A nanobody against a TfoX N-terminal domain protein

The target was a TfoX N-terminal domain-containing protein from Bacteroidota, and the chain used may represent a single domain of it.

Target sequence: MTKAEEFFIQLTSEIPEVERGKMFGSLCMKTPNGKSAAMFWKDNIVVKLSKELSEEALSLEGTKLFEPMEGKPMKEWVQIPFKHKDKWKKFAIISVASVQILKKKVQGKKKK

The binder was a nanobody of 126 residues, numbered here sequentially along the chain.

Starting nanobody: QVQLQESGGGLVAAGGSLRLSCAASGNISSFFVVGWYRQAPGKERELVASILGSGNTDYADSVKGRFTISRDNAKNTVYLAMASLKPEDTAVYYCAAARGAPGLFDELGPSDFDYWGQGTQVTVSS

Predicted structure:
Amino acid sequence: MTKAEEFFIQLTSEIPEVERGKMFGSLCMKTPNGKSAAMFWKDNIVVKLSKELSEEALSLEGTKLFEPMEGKPMKEWVQIPFKHKDKWKKFAIISVASVQILKKKVQGKKKK
Amino acid sequence: QVQLQESGGGLVAAGGSLRLSCAASGNISSFFVVGWYRQAPGKERELVASILGSGNTDYADSVKGRFTISRDNAKNTVYLAMASLKPEDTAVYYCAAARGAPGLFDELGPSDFDYWGQGTQVTVSS
Repeated sequence: MTKAEEFFIQLTSEIPEVERGKMFGSLCMKTPNGKSAAMFWKDNIVVKLSKELSEEALSLEGTKLFEPMEGKPMKEWVQIPFKHKDKWKKFAIISVASVQILKKKVQGKKKK
Repeated sequence: QVQLQESGGGLVAAGGSLRLSCAASGNISSFFVVGWYRQAPGKERELVASILGSGNTDYADSVKGRFTISRDNAKNTVYLAMASLKPEDTAVYYCAAARGAPGLFDELGPSDFDYWGQGTQVTVSS
């Protein structure tokens, strides 16, 4: 376990209304609506930010839009390196606040 | 339009191994996620393994350590290697794929997948 991973775990415990979860082998912060507000990715935190806050975060060296598939960055999701760990809590709390108010995934249609 | 075709199913004794293949008619590297579902008689479909375009994988607890999902872009194929098979692994196995990022930060469900294969039967005898 890296220092970055240990820091993410501790941070998750400090943020209200989230629980630790996993997706694709990566730690994440789960909100009660079933969504993830943050994810640990290759010694980065990935968080959902408004356009204005994304621009602020992107000014930090090495910060970029989350790009899980090469050439296909995801809008509103920002990947912030561990060297900016002093900023992680601020952005994680913001992401939790915006994600937790989103509606749950609607059940209704099944695809076979 | 993309078509998915599973193969590699069959009858195998408990403790045995099989490798399923999911061949795509389109470029498999263009999919955000590919997953393997299974459906046993009288049960709901269950996502057993998934692989992102990045190469990251995820597994159901019931198959961790026994099943491995992988991708071969040159052959346009996704594989499910199944080892230490048990009778409870008996099911029809379906390959499914999505182009967008439908549930990366939300739990994946069957409605998140745009393309489905027709299925291949795996039967594990006790």

The site on the target combined strand residues, including Met23, Met39, Trp41, Val46 and Trp77, with loops bearing Phe24, Phe66, Pro68, Met69 and Met74. Beside these largely nonpolar side chains lay Lys35 and a lysine-rich tail running from Lys105 to Lys112. Each mutant was made from the best design so far, the incumbent, and compared with it. All structures and outcomes were computed, with none measured in a laboratory.

The first mutant had tryptophan in place of the nanobody's Phe105, in CDR3. The phenylalanine lay among the target's Met23, Ser36, Met39, Val46, Phe66, Met74 and Trp77, and its backbone hydrogen-bonded to that of Ser36. Predicted binding was reduced. The mutant could not be placed on the target with confidence, suggesting that the pocket fitted a phenyl ring too closely to take the larger indole.

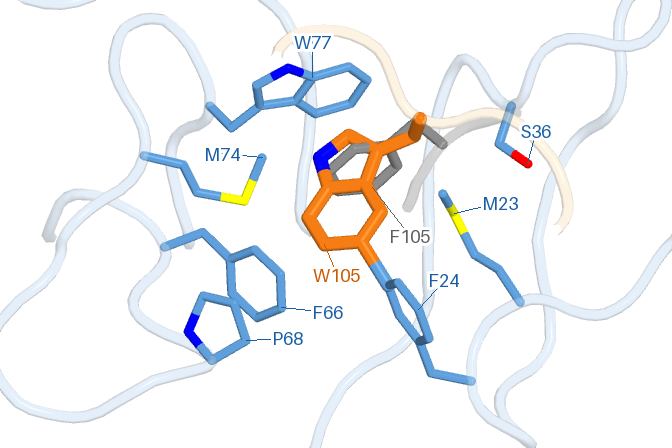
Tryptophan (orange) in place of Phe105 (gray), with target residues in blue, including Met23, Phe66, Met74 and Trp77. The close-ups each come from a single predicted structure, whose polar contacts are dashed; the text counts only contacts that most of the models share.

Tryptophan was next put in place of Asn56, a CDR2 residue that rested against the target's Trp41. This mutation reduced predicted binding and left no dependable model of the complex. Two indoles can stack, but the position may have needed a compact polar side chain.

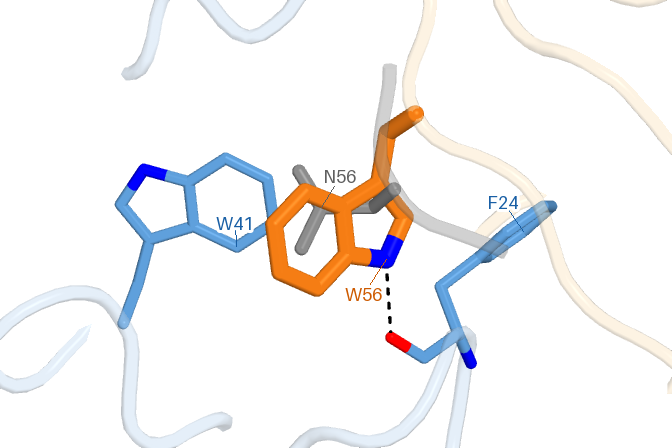
Tryptophan in place of Asn56, with the target's Phe24 and Trp41.

Glutamate in place of Phe113 altered a CDR3 residue that only grazed the target's Lys111. Predicted binding fell sharply, and the binding mode became uncertain. So faint a contact did not explain the loss. The ring may have supported CDR3 by lying against the nanobody's own body, a role ill suited to a charged group.

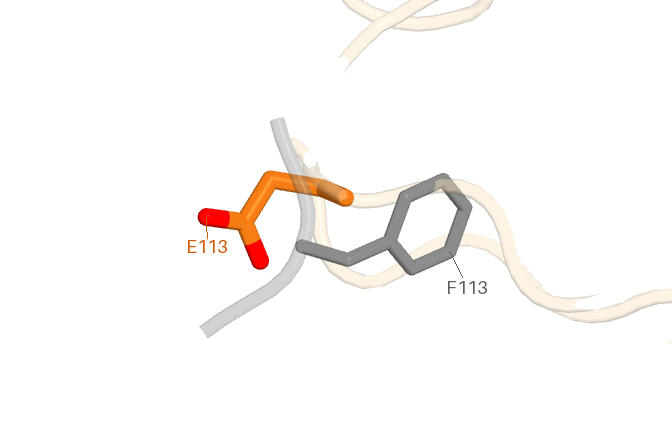
Glutamate in place of Phe113, with no target residue near enough to be drawn.

Another mutant carried leucine in place of Asn56, the neighbor of the target's Trp41. Predicted binding was reduced, with no reliable arrangement of the two proteins. Leucine is much nearer to asparagine in size than tryptophan is, so the common fault was more plausibly loss of the polar amide than bulk alone.

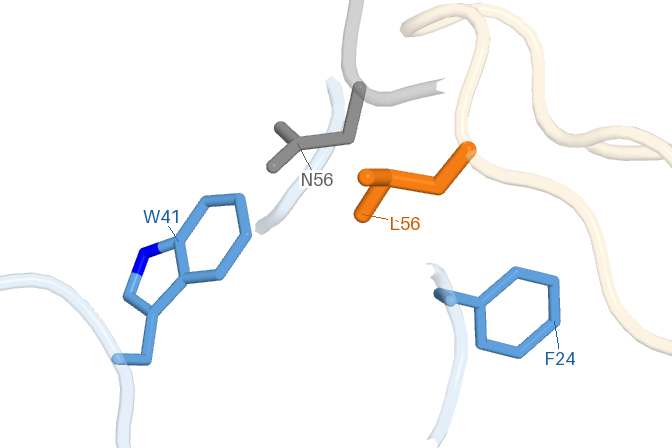
Leucine in place of Asn56, beside the target's Phe24 and Trp41.

Phenylalanine was tried in place of Asp114, which sat at the end of CDR3 and brushed the target's Lys111. A large reduction in predicted binding followed, and the mutant found no convincing position. The acid probably complemented the positive charge of the target's tail, even without a steady salt bridge.

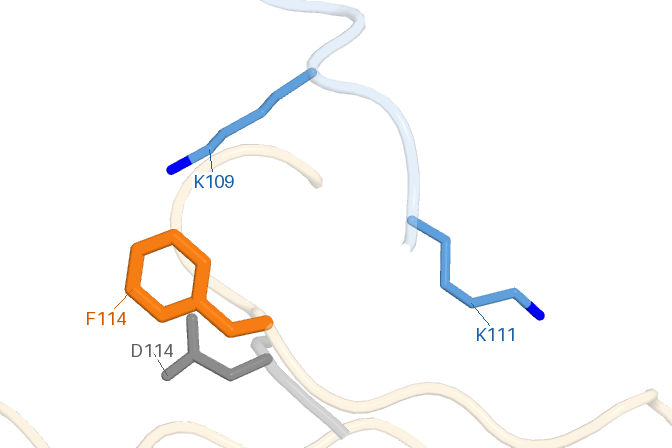
Phenylalanine in place of Asp114, with the target's Lys109 and Lys111.

In CDR2, valine was put in place of Asp58, which both lay against the target's Phe24 and hydrogen-bonded to its backbone. Predicted binding was greatly reduced, and the complex could not be modelled reliably. Valine could offer nonpolar contact but no side-chain hydrogen bond, which suggested that the polar interaction mattered.

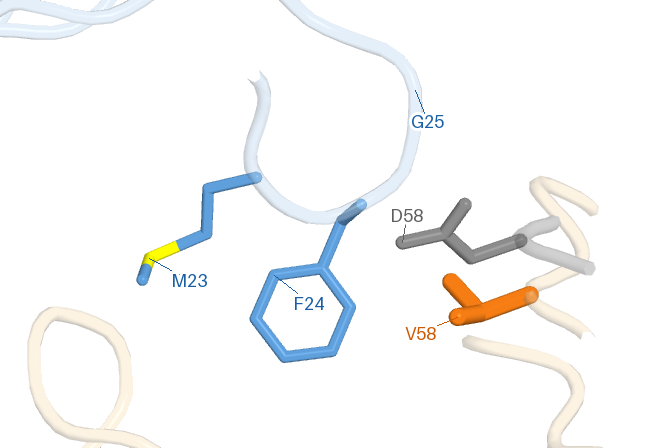
Valine in place of Asp58, with the target's Met23, Phe24 and Gly25.

Histidine in place of Asp58 changed the same partner of the Phe24 backbone. Here too predicted binding dropped steeply, with no trustworthy structure. Histidine can form hydrogen bonds, but it differs in shape and lacks the negative charge. Together the two mutants pointed to a need for the short carboxylate itself.

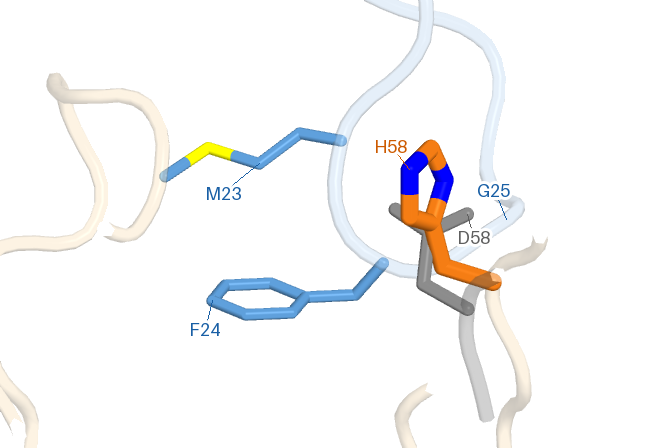
Histidine in place of Asp58, near the target's Met23, Phe24 and Gly25.

The next mutation put isoleucine in place of Phe31, a CDR1 residue in marginal contact with the target's Met69. Predicted binding was improved, and this mutant became the incumbent. Ile31 itself still only skimmed Met69, but the nanobody's Phe32 now met that methionine, its Leu104 reached the target's Met39, and its Glu107 touched the target's Gly34. The benefit therefore seemed indirect, the smaller side chain perhaps letting the loops settle closer.

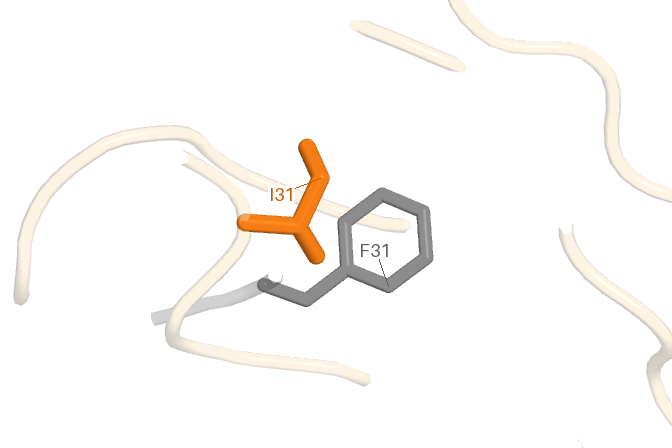
Isoleucine in place of Phe31, with no target residue close enough to appear.

With Ile31 retained, glutamate was put in place of Gly100, a CDR3 residue with no lasting target contact. Predicted binding was much reduced, and no secure placement emerged. There was no contact to lose, so the cause may have lain within the loop, where glycine allows turns and close approaches that other residues cannot make.

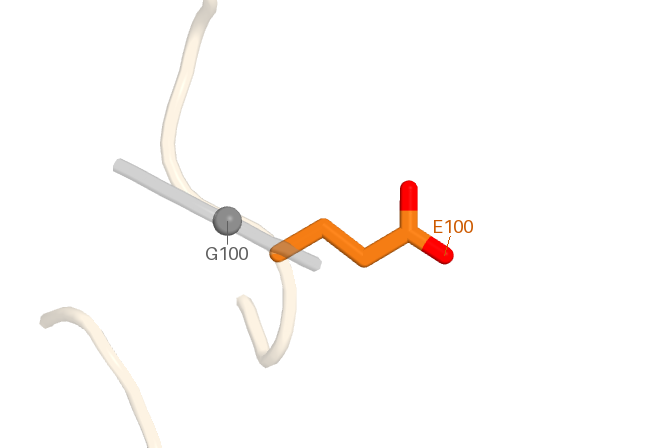
Glutamate in place of Gly100, with no target residue within drawing range.

Arginine in place of Phe105 changed the residue enclosed by the target's Ser36, Met39, Val46, Phe66, Met74 and Trp77. The reduction in predicted binding was large, and the mutant had no well-defined binding mode. Burying a charge among these side chains would be costly. Taken with the tryptophan mutant, this suggested a pocket selective for both size and nonpolar character.

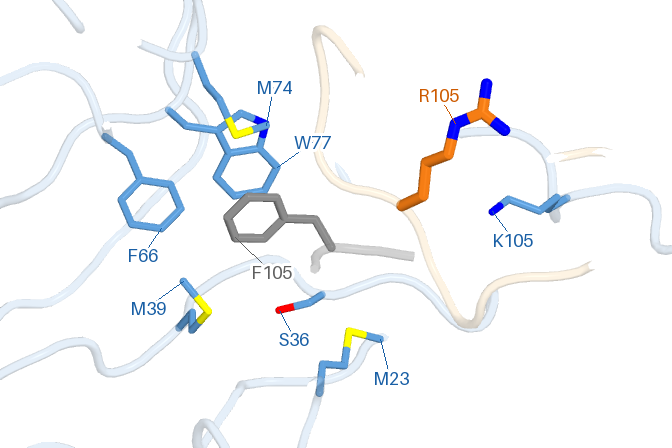
Arginine in place of Phe105, laid onto the earlier design's pose, with target residues including Met39, Phe66, Met74 and Trp77.

One position earlier, proline was put in place of Leu104, which touched the target's Phe24, Met39, Phe66 and Pro68. Predicted binding fell heavily, leaving the position of the nanobody unresolved. Proline probably could not cover this nonpolar patch as leucine did, and its ring may also have distorted the backbone next to Phe105.

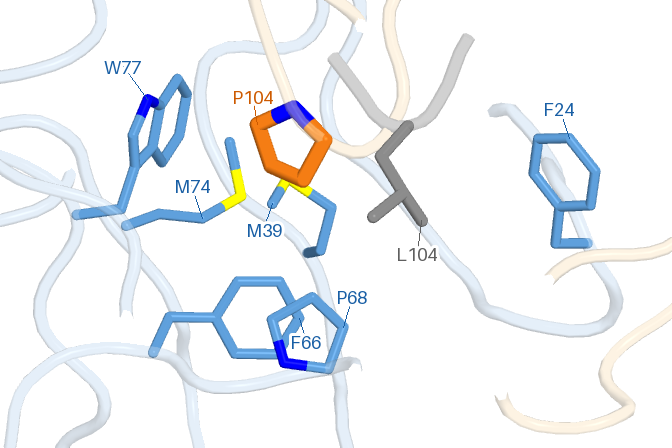
Proline in place of Leu104, with target residues including Phe24, Met39, Phe66 and Pro68.

Leucine in place of Phe32 changed the CDR1 residue that lay against the target's Pro68 and Met69. It greatly reduced predicted binding and gave no credible complex. Aromatic faces pair well with proline and methionine, and leucine, though also hydrophobic, presumably lacked the reach or the flat surface.

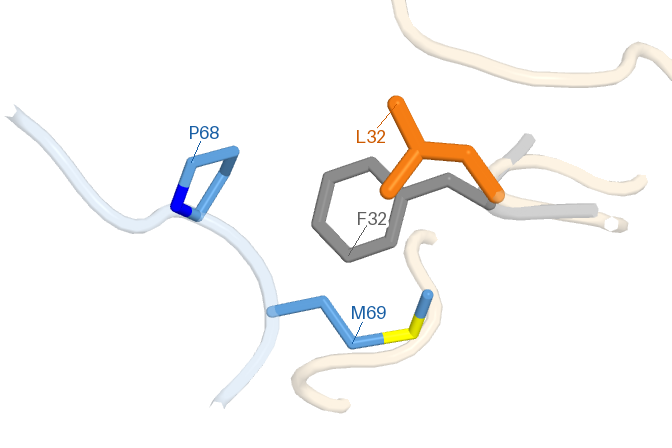
Leucine in place of Phe32, with the target's Pro68 and Met69.

Tyrosine was then put in place of Phe113, which in this incumbent made a fleeting contact with the target's Lys110. Predicted binding was sharply reduced, and the model could not settle on an orientation. The target contacts again offered no explanation. Since both an added hydroxyl and a carboxylate fared badly, the side chain may have occupied a snug nonpolar space within the nanobody.

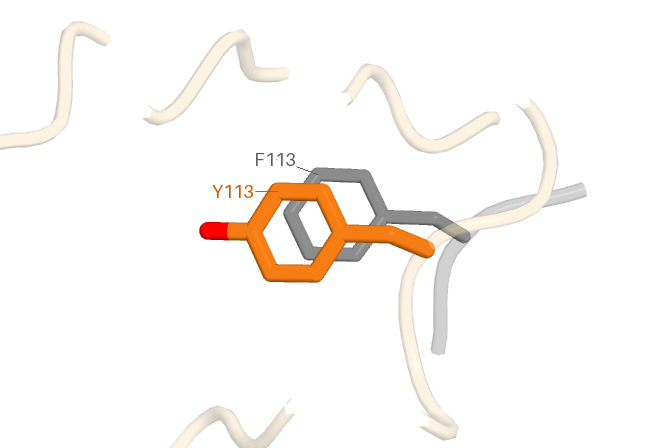
Tyrosine in place of Phe113, with no target residue near enough to be shown.

Threonine in place of Ser54 added a methyl group to a CDR2 residue that now only lightly touched the target's Trp41 and Pro68. This improved predicted binding, and the mutant took over as incumbent. Thr54 made firm contact with Trp41, although the nanobody's Leu104 lost its contact with the target's Met39. The methyl group probably filled space beside the indole while the hydroxyl was preserved.

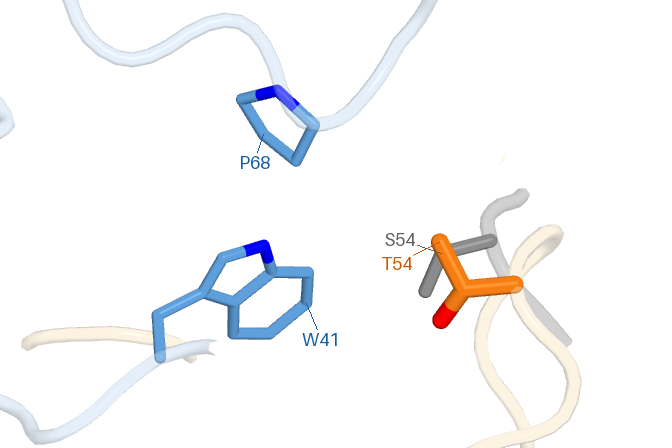
Threonine in place of Ser54, with the target's Trp41 and Pro68.

On the design carrying Ile31 and Thr54, alanine was put in place of Thr57, a CDR2 residue at the fringe of the target's Phe24 and Gly25. Predicted binding was improved, making this the new incumbent. The backbone of Ala57 hydrogen-bonded to that of Gly25, the nanobody's Leu52 reached the target's Trp41, and Leu104 regained Met39. A hydrogen bond that Asn56 had been making to the Phe24 backbone was lost. Removing the branched side chain may have let the two main chains draw together.

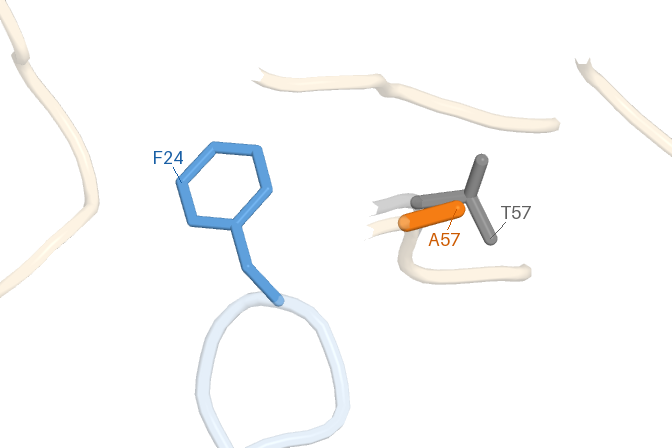
Alanine in place of Thr57, with the target's Phe24.

With all three mutations kept, proline was put in place of Ala101, a CDR3 residue that by then had no consistent target contact. Predicted binding was greatly reduced. Pro101 and Leu104 both gained contact with the target's Met74, and Phe105 with Met23. However, the nanobody's Ser50 parted from the target's Phe24, Leu52 from Trp41, and Leu104 from Met39. The rigid residue seemed to shift the binder toward Met74 at the expense of more useful contacts.

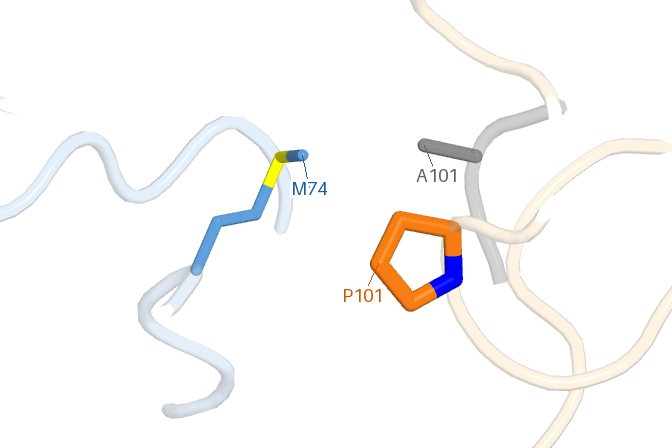
Proline in place of Ala101, with the target's Met74.

Glutamate in place of Arg99 reversed the charge of a CDR3 residue that made no persistent contact with the target. Predicted binding was essentially unchanged, and the incumbent stayed. Glu99 made no persistent contact either, suggesting that negative charge gained little unless it was placed to meet a lysine.

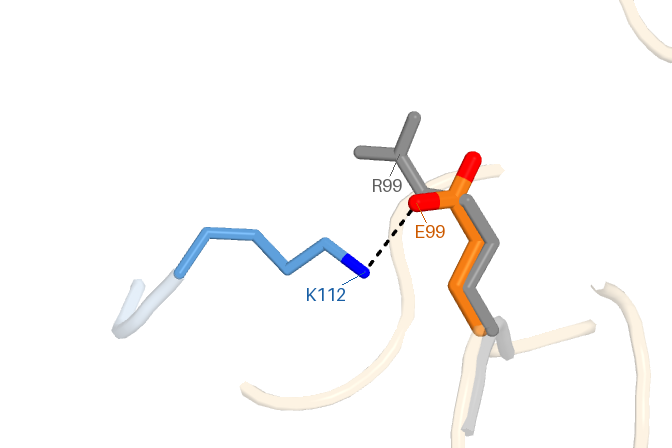
Glutamate in place of Arg99, with the target's Lys112.

Arginine was put in place of Leu104, which now lay against the target's Phe24 and Met39. Predicted binding suffered a large reduction, and no reliable complex was obtained. Like proline, arginine probably failed to supply leucine's nonpolar fit, and it also brought positive charge to a lysine-rich target.

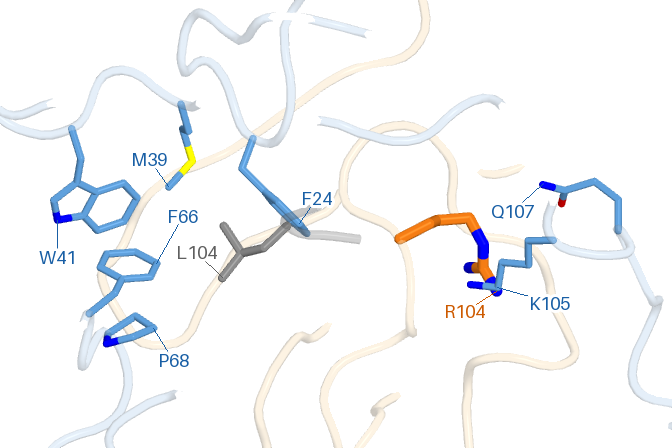
Arginine in place of Leu104, laid onto the earlier design's pose, with target residues including Phe24, Met39, Phe66 and Lys105.

The best design overall had isoleucine in place of Phe31, threonine in place of Ser54 and alanine in place of Thr57. Its predicted binding was greatly improved over the start, although the modelled interface was only moderately confident.

Final nanobody: QVQLQESGGGLVAAGGSLRLSCAASGNISSIFVVGWYRQAPGKERELVASILGTGNADYADSVKGRFTISRDNAKNTVYLAMASLKPEDTAVYYCAAARGAPGLFDELGPSDFDYWGQGTQVTVSS

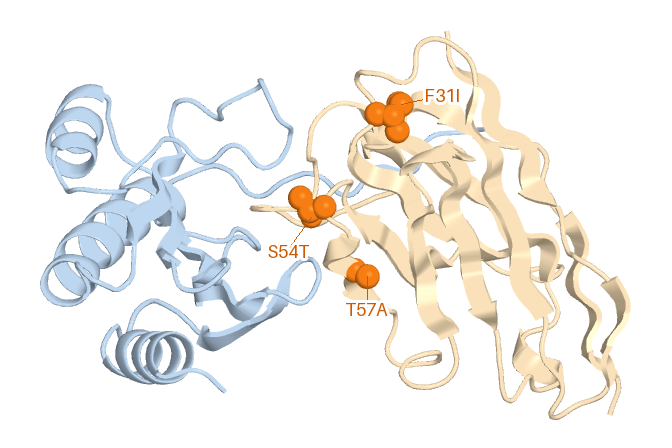
The final complex, with the target in pale blue, the nanobody in pale orange and the side chains that differ from the start as orange spheres.

The predictions favored a nonpolar anchor in CDR3, with Phe105 in the pocket formed by the target's Met39, Val46, Phe66, Met74 and Trp77, and Leu104 against Phe24 and Met39. In CDR1 they favored aromatic Phe32 over the target's Pro68 and Met69, with the smaller Ile31 beside it. In CDR2 they favored Thr54 and polar Asn56 at the target's Trp41, the carboxylate of Asp58 at the Phe24 backbone, and a small residue at position 57, whose backbone paired with Gly25.

At the rim, the final model paired the nanobody's Asp106, Asp112 and Asp114 with the target's Lys35, Lys105 and Lys110, respectively, though only Asp114 was tested. The predictions disfavored extra bulk or positive charge in the anchor, proline at positions 101 and 104, and the replacements tried for Asn56, Asp58 and Asp114. They also favored keeping Gly100 and Phe113, which had little contact with the target but may have held CDR3 in shape. The predicted gains all came from modest changes around the anchor that left it intact.